# Side chains at the interface between a nanobody and an HPr domain

An exposed methionine sat at the heart of this binding site, offering a flexible, greasy side chain to whatever covered it. It belonged to the target, an HPr domain-containing protein from Collinsella, and the binder was a 126-residue nanobody.

Target sequence, possibly one domain of the protein: MITISHVILSPQGLHARPIAQLCRCALDHASAIAVATRGNEADARDMVALMGLDARAGDELIITVEGPDEEPCAAAVRELCATAL

Starting nanobody: DVQLVESGGGLVQAGGSLRLSCAASGFTFSNYVMYWGRQAPGKGREWVSGINEDGSSIAYASSVKGRFTISRDNAKNTLYLQMNNLKPEDTALYYCVKFDIDPDYEGYDDDDYEYWGQGTQVTVSS

Predicted starting complex, target first:
Amino acid sequence: MITISHVILSPQGLHARPIAQLCRCALDHASAIAVATRGNEADARDMVALMGLDARAGDELIITVEGPDEEPCAAAVRELCATAL
Amino acid sequence: DVQLVESGGGLVQAGGSLRLSCAASGFTFSNYVMYWGRQAPGKGREWVSGINEDGSSIAYASSVKGRFTISRDNAKNTLYLQMNNLKPEDTALYYCVKFDIDPDYEGYDDDDYEYWGQGTQVTVSS
Repeated sequence: MITISHVILSPQGLHARPIAQLCRCALDHASAIAVATRGNEADARDMVALMGLDARAGDELIITVEGPDEEPCAAAVRELCATAL
Repeated sequence: DVQLVESGGGLVQAGGSLRLSCAASGFTFSNYVMYWGRQAPGKGREWVSGINEDGSSIAYASSVKGRFTISRDNAKNTLYLQMNNLKPEDTALYYCVKFDIDPDYEGYDDDDYEYWGQGTQVTVSS
């Protein structure tokens, strides 16, 4: 299990584009990706649940990646955080 | 051509109810996550409620949870929003939104992932 902590820098927060990118990343890997903030958690394969987090600029995301390909999956998640969040 | 036509808006007193409808055409409605957004006067757009392709996953903004109910009828290509116990703060232009996870090209703008309708006005008087 790999845990990633990221403070959202994008002024738009967790909006449609990074939600779609997280979901694609989750669908492309065997590992489970969970995104948590402010006491709520969503599976990254569920775009509706990600929207429901209502994560904004300045919020800390705790992202857990667990599975057989967790290393390359977590690397992809880190890159997504650095470029889109 | 993608079209989203919202209807059901109007003027209602606080505590009242309205039901919004969105007629969708130009795409396979059942393949897409849909949501309602709104824009109050002088404010930015905000999401209100979303629903996945088969209705098995639903989320609400905290400001509307318990008062609003999203649903979809895939046989009729229609998205709904039942709004109960309306408040003056709910006054806004309400939009039906198609969420596109996988465009055929590399896109970096929000417009590449969302299609917004023209909106229907909801006005709640006190």

Numbering is sequential along each chain and follows no antibody scheme. Every structure was predicted and every effect on binding was judged by computer, with nothing measured.

That methionine, Met47, shared a hydrophobic patch with Val48 and Met51, beside a helix bearing Ala16, Arg17, Ala20 and Arg24. The nanobody's CDR1, CDR2 and framework covered the patch, while CDR3 reached across to the helix. Each variant was built on the current lead and compared with it, beginning with the starting design. All changes were in the binder.

## Y113Q

Y113Q, in CDR3, scored below the starting design. The tyrosine had rested against the target's Ala16, Arg17 and Ala20, whereas glutamine found no lasting contact. A flexible amide was probably a poor substitute for a broad ring over small alanines and an arginine's aliphatic stem.

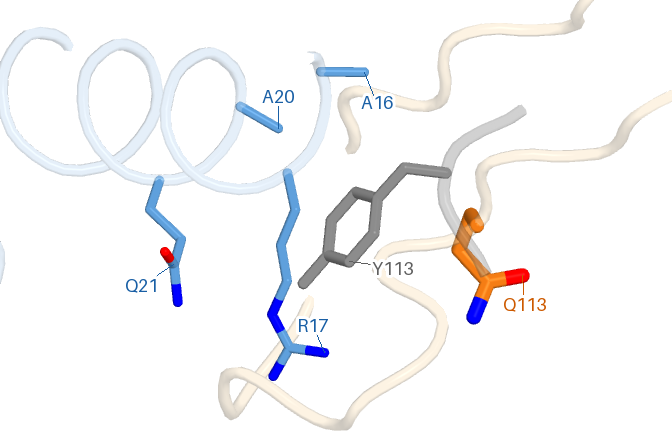
Y113Q beside Ala16, Arg17, Ala20 and Gln21, with the old side chain gray, the new one orange and target residues blue. Throughout, dashed lines are the polar contacts of just the one model drawn; the text follows the consensus of the predictions, so the two can differ.

## F99L and I101L

Together, F99L and I101L in CDR3 were predicted to bind more tightly, and this variant became the current lead. Leu99 kept the target's Ala16 and Met47 but gave up Ile19, Ala20 and Met51. Leu101 retained Ala20, Cys23 and Met47 and added Arg24, while the binder's Asp110 gained a hydrogen bond to Gln12. The leucines may have fitted better between helix and methionine, though neither could be credited alone.

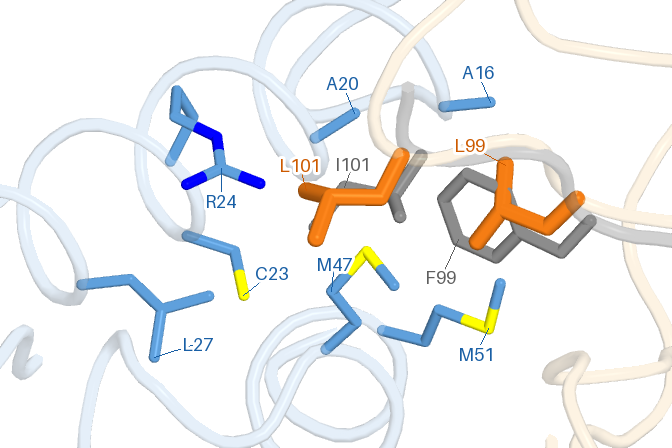
F99L and I101L near Ala16, Ala20, Cys23, Arg24 and Met47.

## G107P, D110Q and Y113N

The CDR3 combination of G107P, D110Q and Y113N was predicted to diminish binding. Pro107 lost glycine's glancing contact with the target's Arg17. Neutral Gln110 gave up aspartate's salt bridge to Arg17 and hydrogen bonds to Gln12 and His15. Asn113 left Ala20, and its new hydrogen bond to the Ala16 backbone apparently could not compensate.

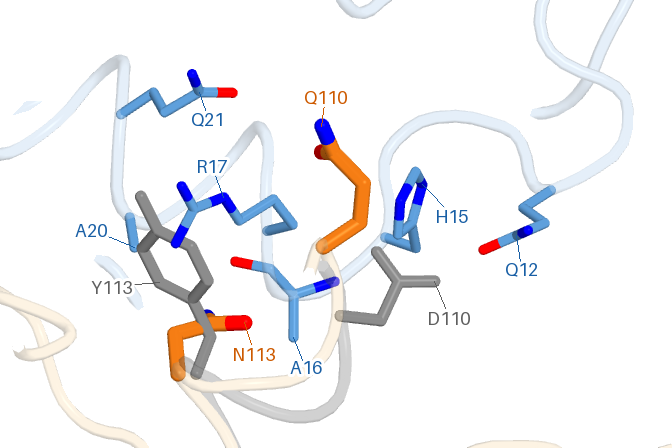
D110Q and Y113N near Gln12, His15, Ala16, Arg17 and Ala20.

## I51L, A59V and Y113E

With I51L and A59V in CDR2 and Y113E in CDR3, the design scored far below the current lead. Leu51 still only grazed the target's Val48, and Val59 added Gly52. Glu113 stayed against Arg17 without a salt bridge and lost Ala20. The binder's Leu101 and Asp102 also let go of Arg24, suggesting a wider disturbance of CDR3.

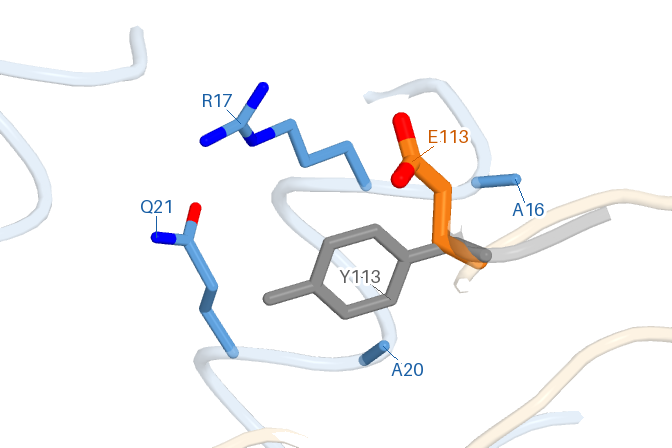
Y113E beside Ala16, Arg17, Ala20 and Gln21.

## G107P

On its own, G107P was predicted to destabilize the complex greatly. Beyond the faint contact with the target's Arg17, the binder lost Leu101's packing against Arg24 and Asp110's hydrogen bond to Gln12, although the Pro103 and Tyr105 backbones now bonded to Arg24. Glycine permits backbone angles that proline forbids, so the loop had probably been forced into another shape.

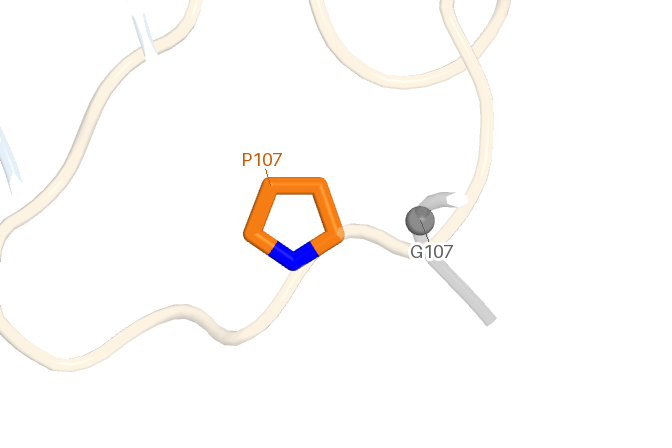
G107P, with no target residue near enough to be drawn.

## E114T

E114T, late in CDR3, was predicted to boost binding and was carried forward. Threonine only brushed the target's Ala16, where glutamate had packed. The binder's Asp110 now lay against Ala16 and hydrogen-bonded to the Arg17 backbone, giving up its Arg17 salt bridge and its bond to Gln12. The benefit may have come indirectly, through this resettling of the loop.

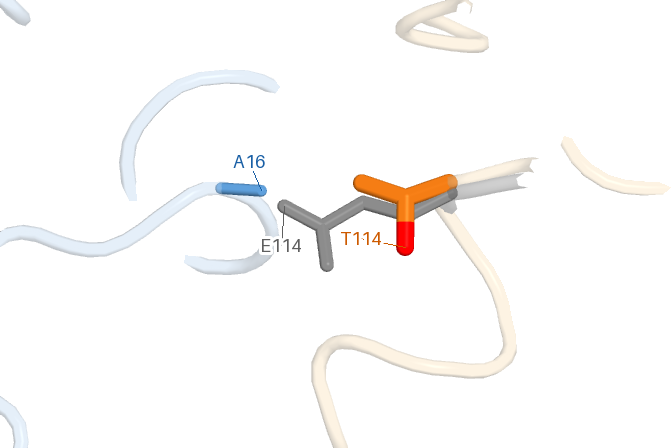
E114T beside Ala16.

## N52Q and L99F

Pairing N52Q in CDR2 with the reversion L99F gave a variant predicted to bind more weakly. Gln52 merely skimmed the target's Asp46 and Val48, while Phe99 recovered Ile19, Ala20 and Met51. Broader contact thus did not guarantee a better fit. The result was consistent with a preference for leucine, but again position 99 had not changed alone.

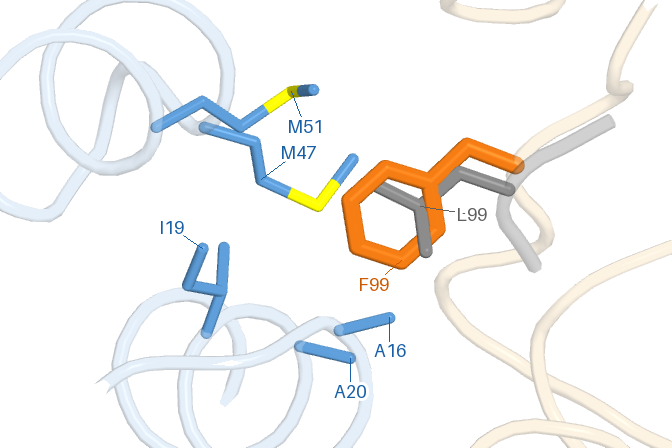
L99F among Ala16, Ile19, Ala20, Met47 and Met51.

## A59V

A59V alone scored level with the current lead and was not kept. Valine extended alanine's contact with the target's Val48 to Met51 and Gly52, so this edge of the patch seemed to accept extra bulk without rewarding it. That made A59V a less likely cause of the earlier drop alongside I51L and Y113E.

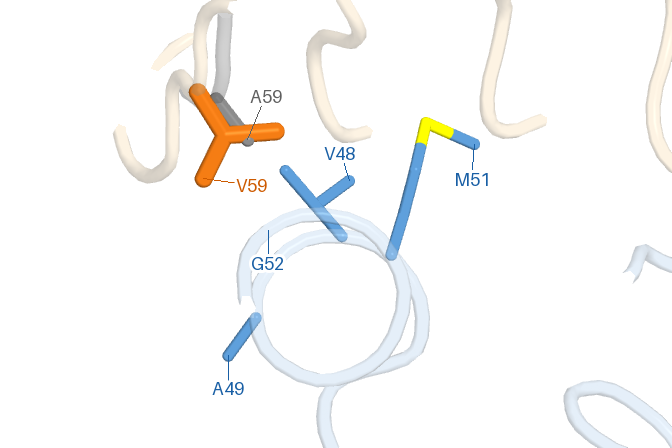
A59V near Val48, Ala49, Met51 and Gly52.

## Y113N

Y113N was predicted to diminish binding sharply. Tyrosine had covered the target's Arg17 and Ala20 and hydrogen-bonded to Gln21, but short asparagine scarcely reached Arg17. The binder's Leu99 also left Ala16, and Asp110 lost its bond to the Arg17 backbone. As with glutamine, an amide seemed unable to replace the ring, which may also have braced its neighbors.

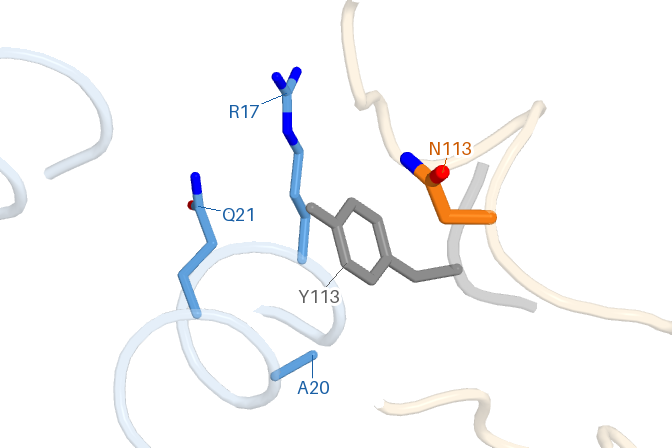
Y113N beside Arg17, Ala20 and Gln21.

## L101Y, G107V and Y113R

A variant carrying L101Y, G107V and Y113R was predicted to bind much more weakly. Tyr101 kept the target's Met47 but traded Ala20, Cys23 and Arg24 for Leu27. Neither Val107 nor Arg113 held a contact, and the binder's Asp102 lost its salt bridge to Arg24. Excess bulk at 101, a stiffer loop and a positive charge near Arg17 were all plausible causes.

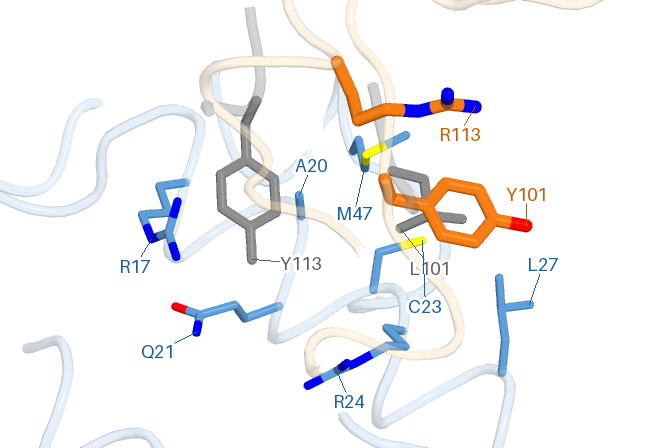
L101Y and Y113R near Arg17, Ala20, Cys23, Arg24, Leu27 and Met47.

## G107P with Thr114 in place

Tried on the lead containing Thr114, G107P scored far below it. Proline grazed the target's Arg24 instead of Arg17. The binder's backbone likewise lost a hydrogen bond from Tyr108 to Arg17 and gained one from Tyr105 to Arg24, while Leu99 and Asp110 left Ala16. The repeated shift suggested that glycine mattered mainly for loop shape.

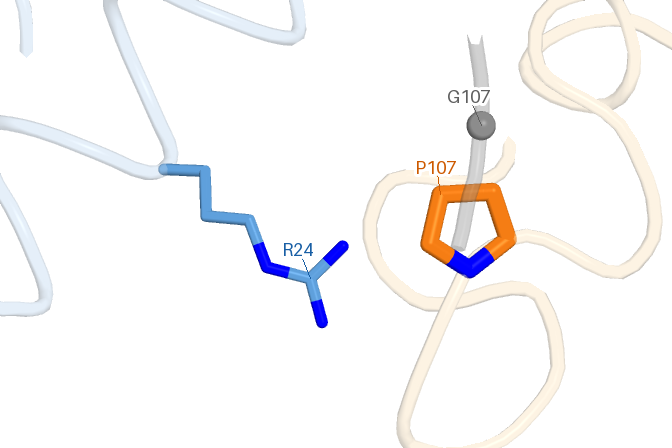
G107P near Arg24, with the old binder laid onto the new pose.

## Y32S, G50P and D104S

Y32S in CDR1, G50P in CDR2 and D104S in CDR3 were jointly predicted to stabilize the complex, giving a new lead. Positions 32 and 104 made no steady target contact before or after. Proline nestled against the target's Val48 and Met51, which glycine had hardly reached, although the binder's Val33 and Ala59 loosened from Val48. Filling that hydrophobic gap was a plausible explanation, but G50P was never isolated.

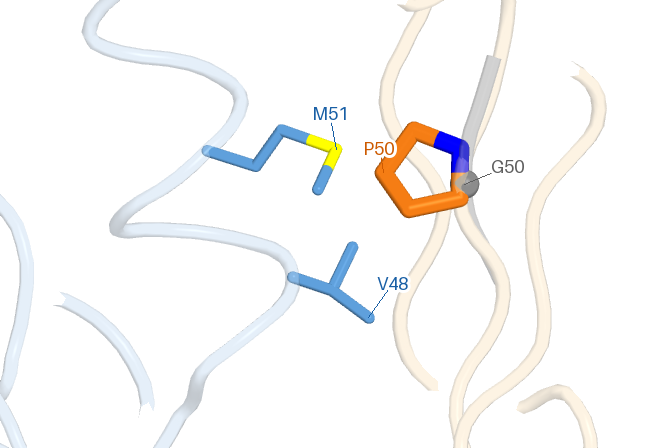
G50P beside Val48 and Met51.

## V33S

V33S, in CDR1, scored below the current lead. Valine had pressed against the target's Met47, and serine kept only a faint contact. A small hydroxyl group probably left the methionine's nonpolar surface poorly covered.

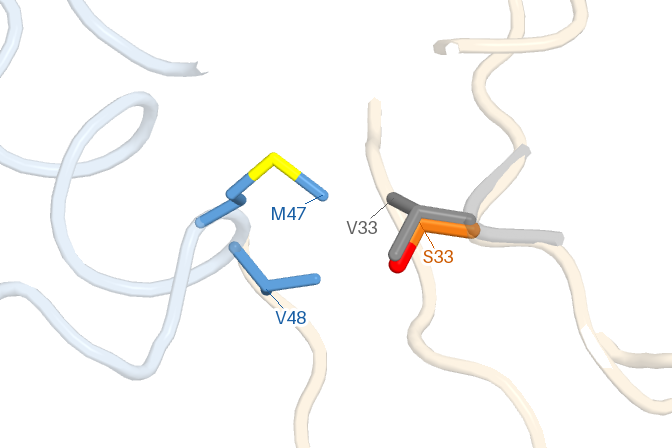
V33S beside Met47 and Val48.

## P50W, S57K and A59M

Combining P50W, S57K and A59M in CDR2 was predicted to destabilize the complex severely. No reliable pose emerged, so the new contacts were unknown. All three positions had faced the target's Val48, with Ser57 also hydrogen-bonding to Asp46. Three larger side chains may simply have overfilled the space.

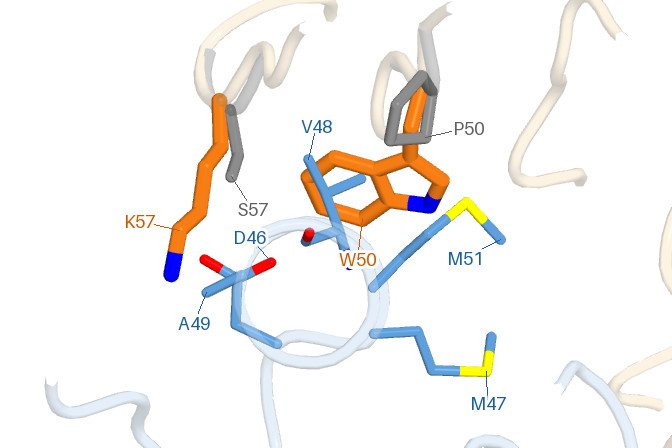
P50W and S57K near Asp46, Val48 and Met51, with the variant laid onto the earlier design's pose.

## Y108I

Y108I, in CDR3, left predicted binding essentially unchanged, and the lead stood. Both side chains only brushed the target's Arg17, and a new salt bridge from the binder's Asp112 to that arginine brought no net gain. This peripheral position did not appear to need a ring.

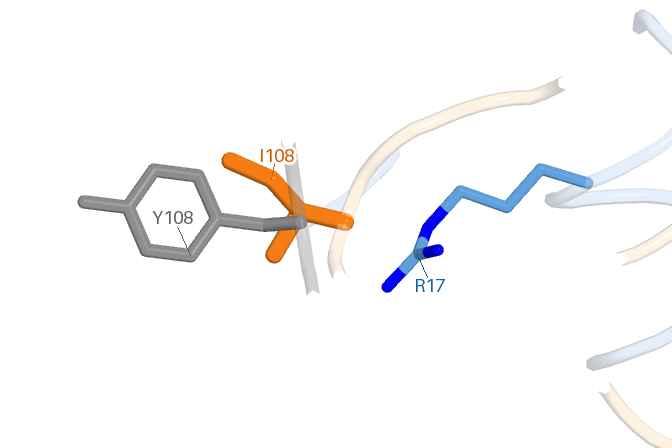
Y108I beside Arg17.

## T114A

The T114A variant was predicted to bind more weakly. Alanine skimmed the target's Ala16 just as threonine had, so the contacts did not explain the loss. Threonine, preferred over both glutamate and alanine, may have helped support the base of CDR3.

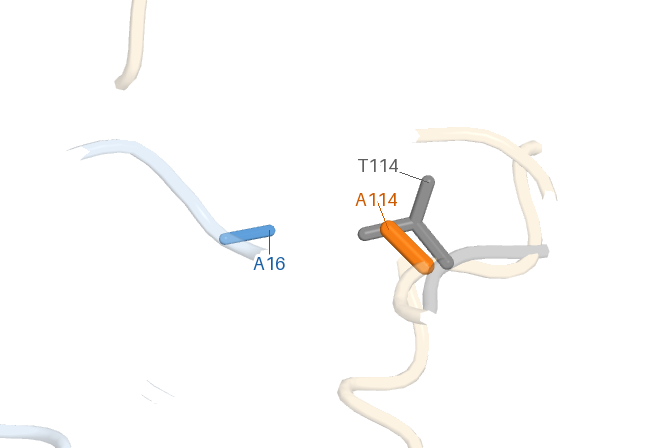
T114A beside Ala16.

## P50L and D112P

P50L in CDR2 with D112P in CDR3 scored far below the current lead. Leu50 still met the target's Val48 and Met51, and position 112 remained out of contact. However, the binder's Tyr35 moved from Met51 to Ala16, Trp47 left Gly52, and Ser57 lost its hydrogen bond to Asp46. Either a bulkier residue at 50 or a constrained CDR3 could have shifted the pose.

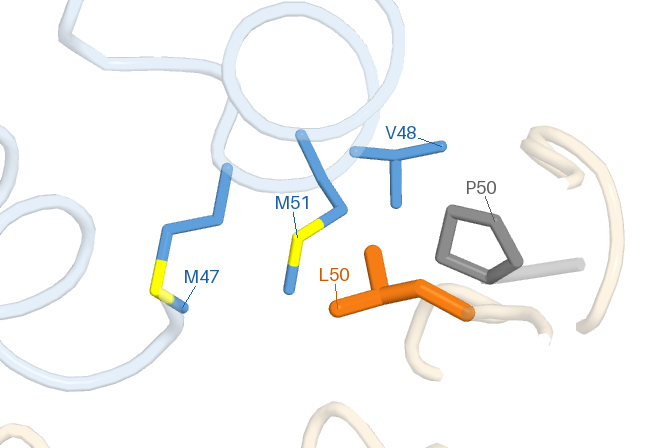
P50L near Met47, Val48 and Met51.

## What this target wants from a binder

The best design carried Y32S, G50P, F99L, I101L, D104S and E114T. It scored far above the start, with a confidently predicted interface.

Final nanobody: DVQLVESGGGLVQAGGSLRLSCAASGFTFSNSVMYWGRQAPGKGREWVSPINEDGSSIAYASSVKGRFTISRDNAKNTLYLQMNNLKPEDTALYYCVKLDLDPSYEGYDDDDYTYWGQGTQVTVSS

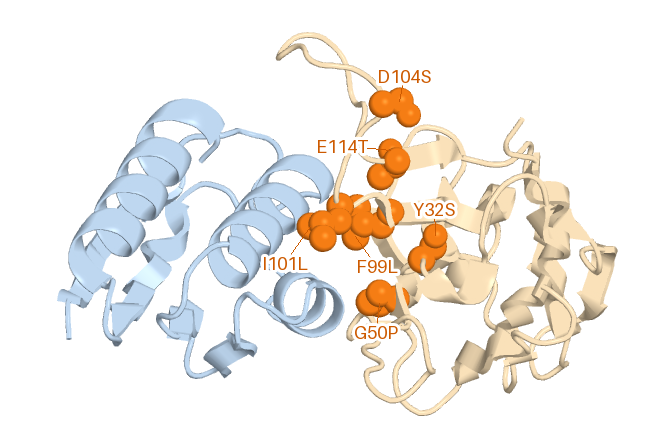
The whole final complex, with the target pale blue, the binder pale orange and side chains that differ from the start as orange spheres.

The predictions favored close nonpolar cover for the target's hydrophobic patch. The binder's Val33, Leu99 and Leu101 surrounded Met47, while Tyr35, Trp47 and Pro50 met Met51. Along the target's helix they favored tyrosine at 113, lying across Arg17, Ala20 and Gln21, with glycine at 107 and threonine at 114 probably shaping the loop. Polar links from the binder's Ser57 to Asp46, Trp47 to Asp54 and Asp102 to Arg24 completed the interface, though none was tested alone.

The predictions disfavored amides at 113, proline at 107, serine at 33 and alanine at 114. Charged residues at 113 and larger ones at 50, 57 or 101 also fared poorly, but only in combinations. Positions 59 and 108 tolerated valine and isoleucine, respectively. Overall, the modelled complexes rewarded fit and a suitable loop shape more than added contacts.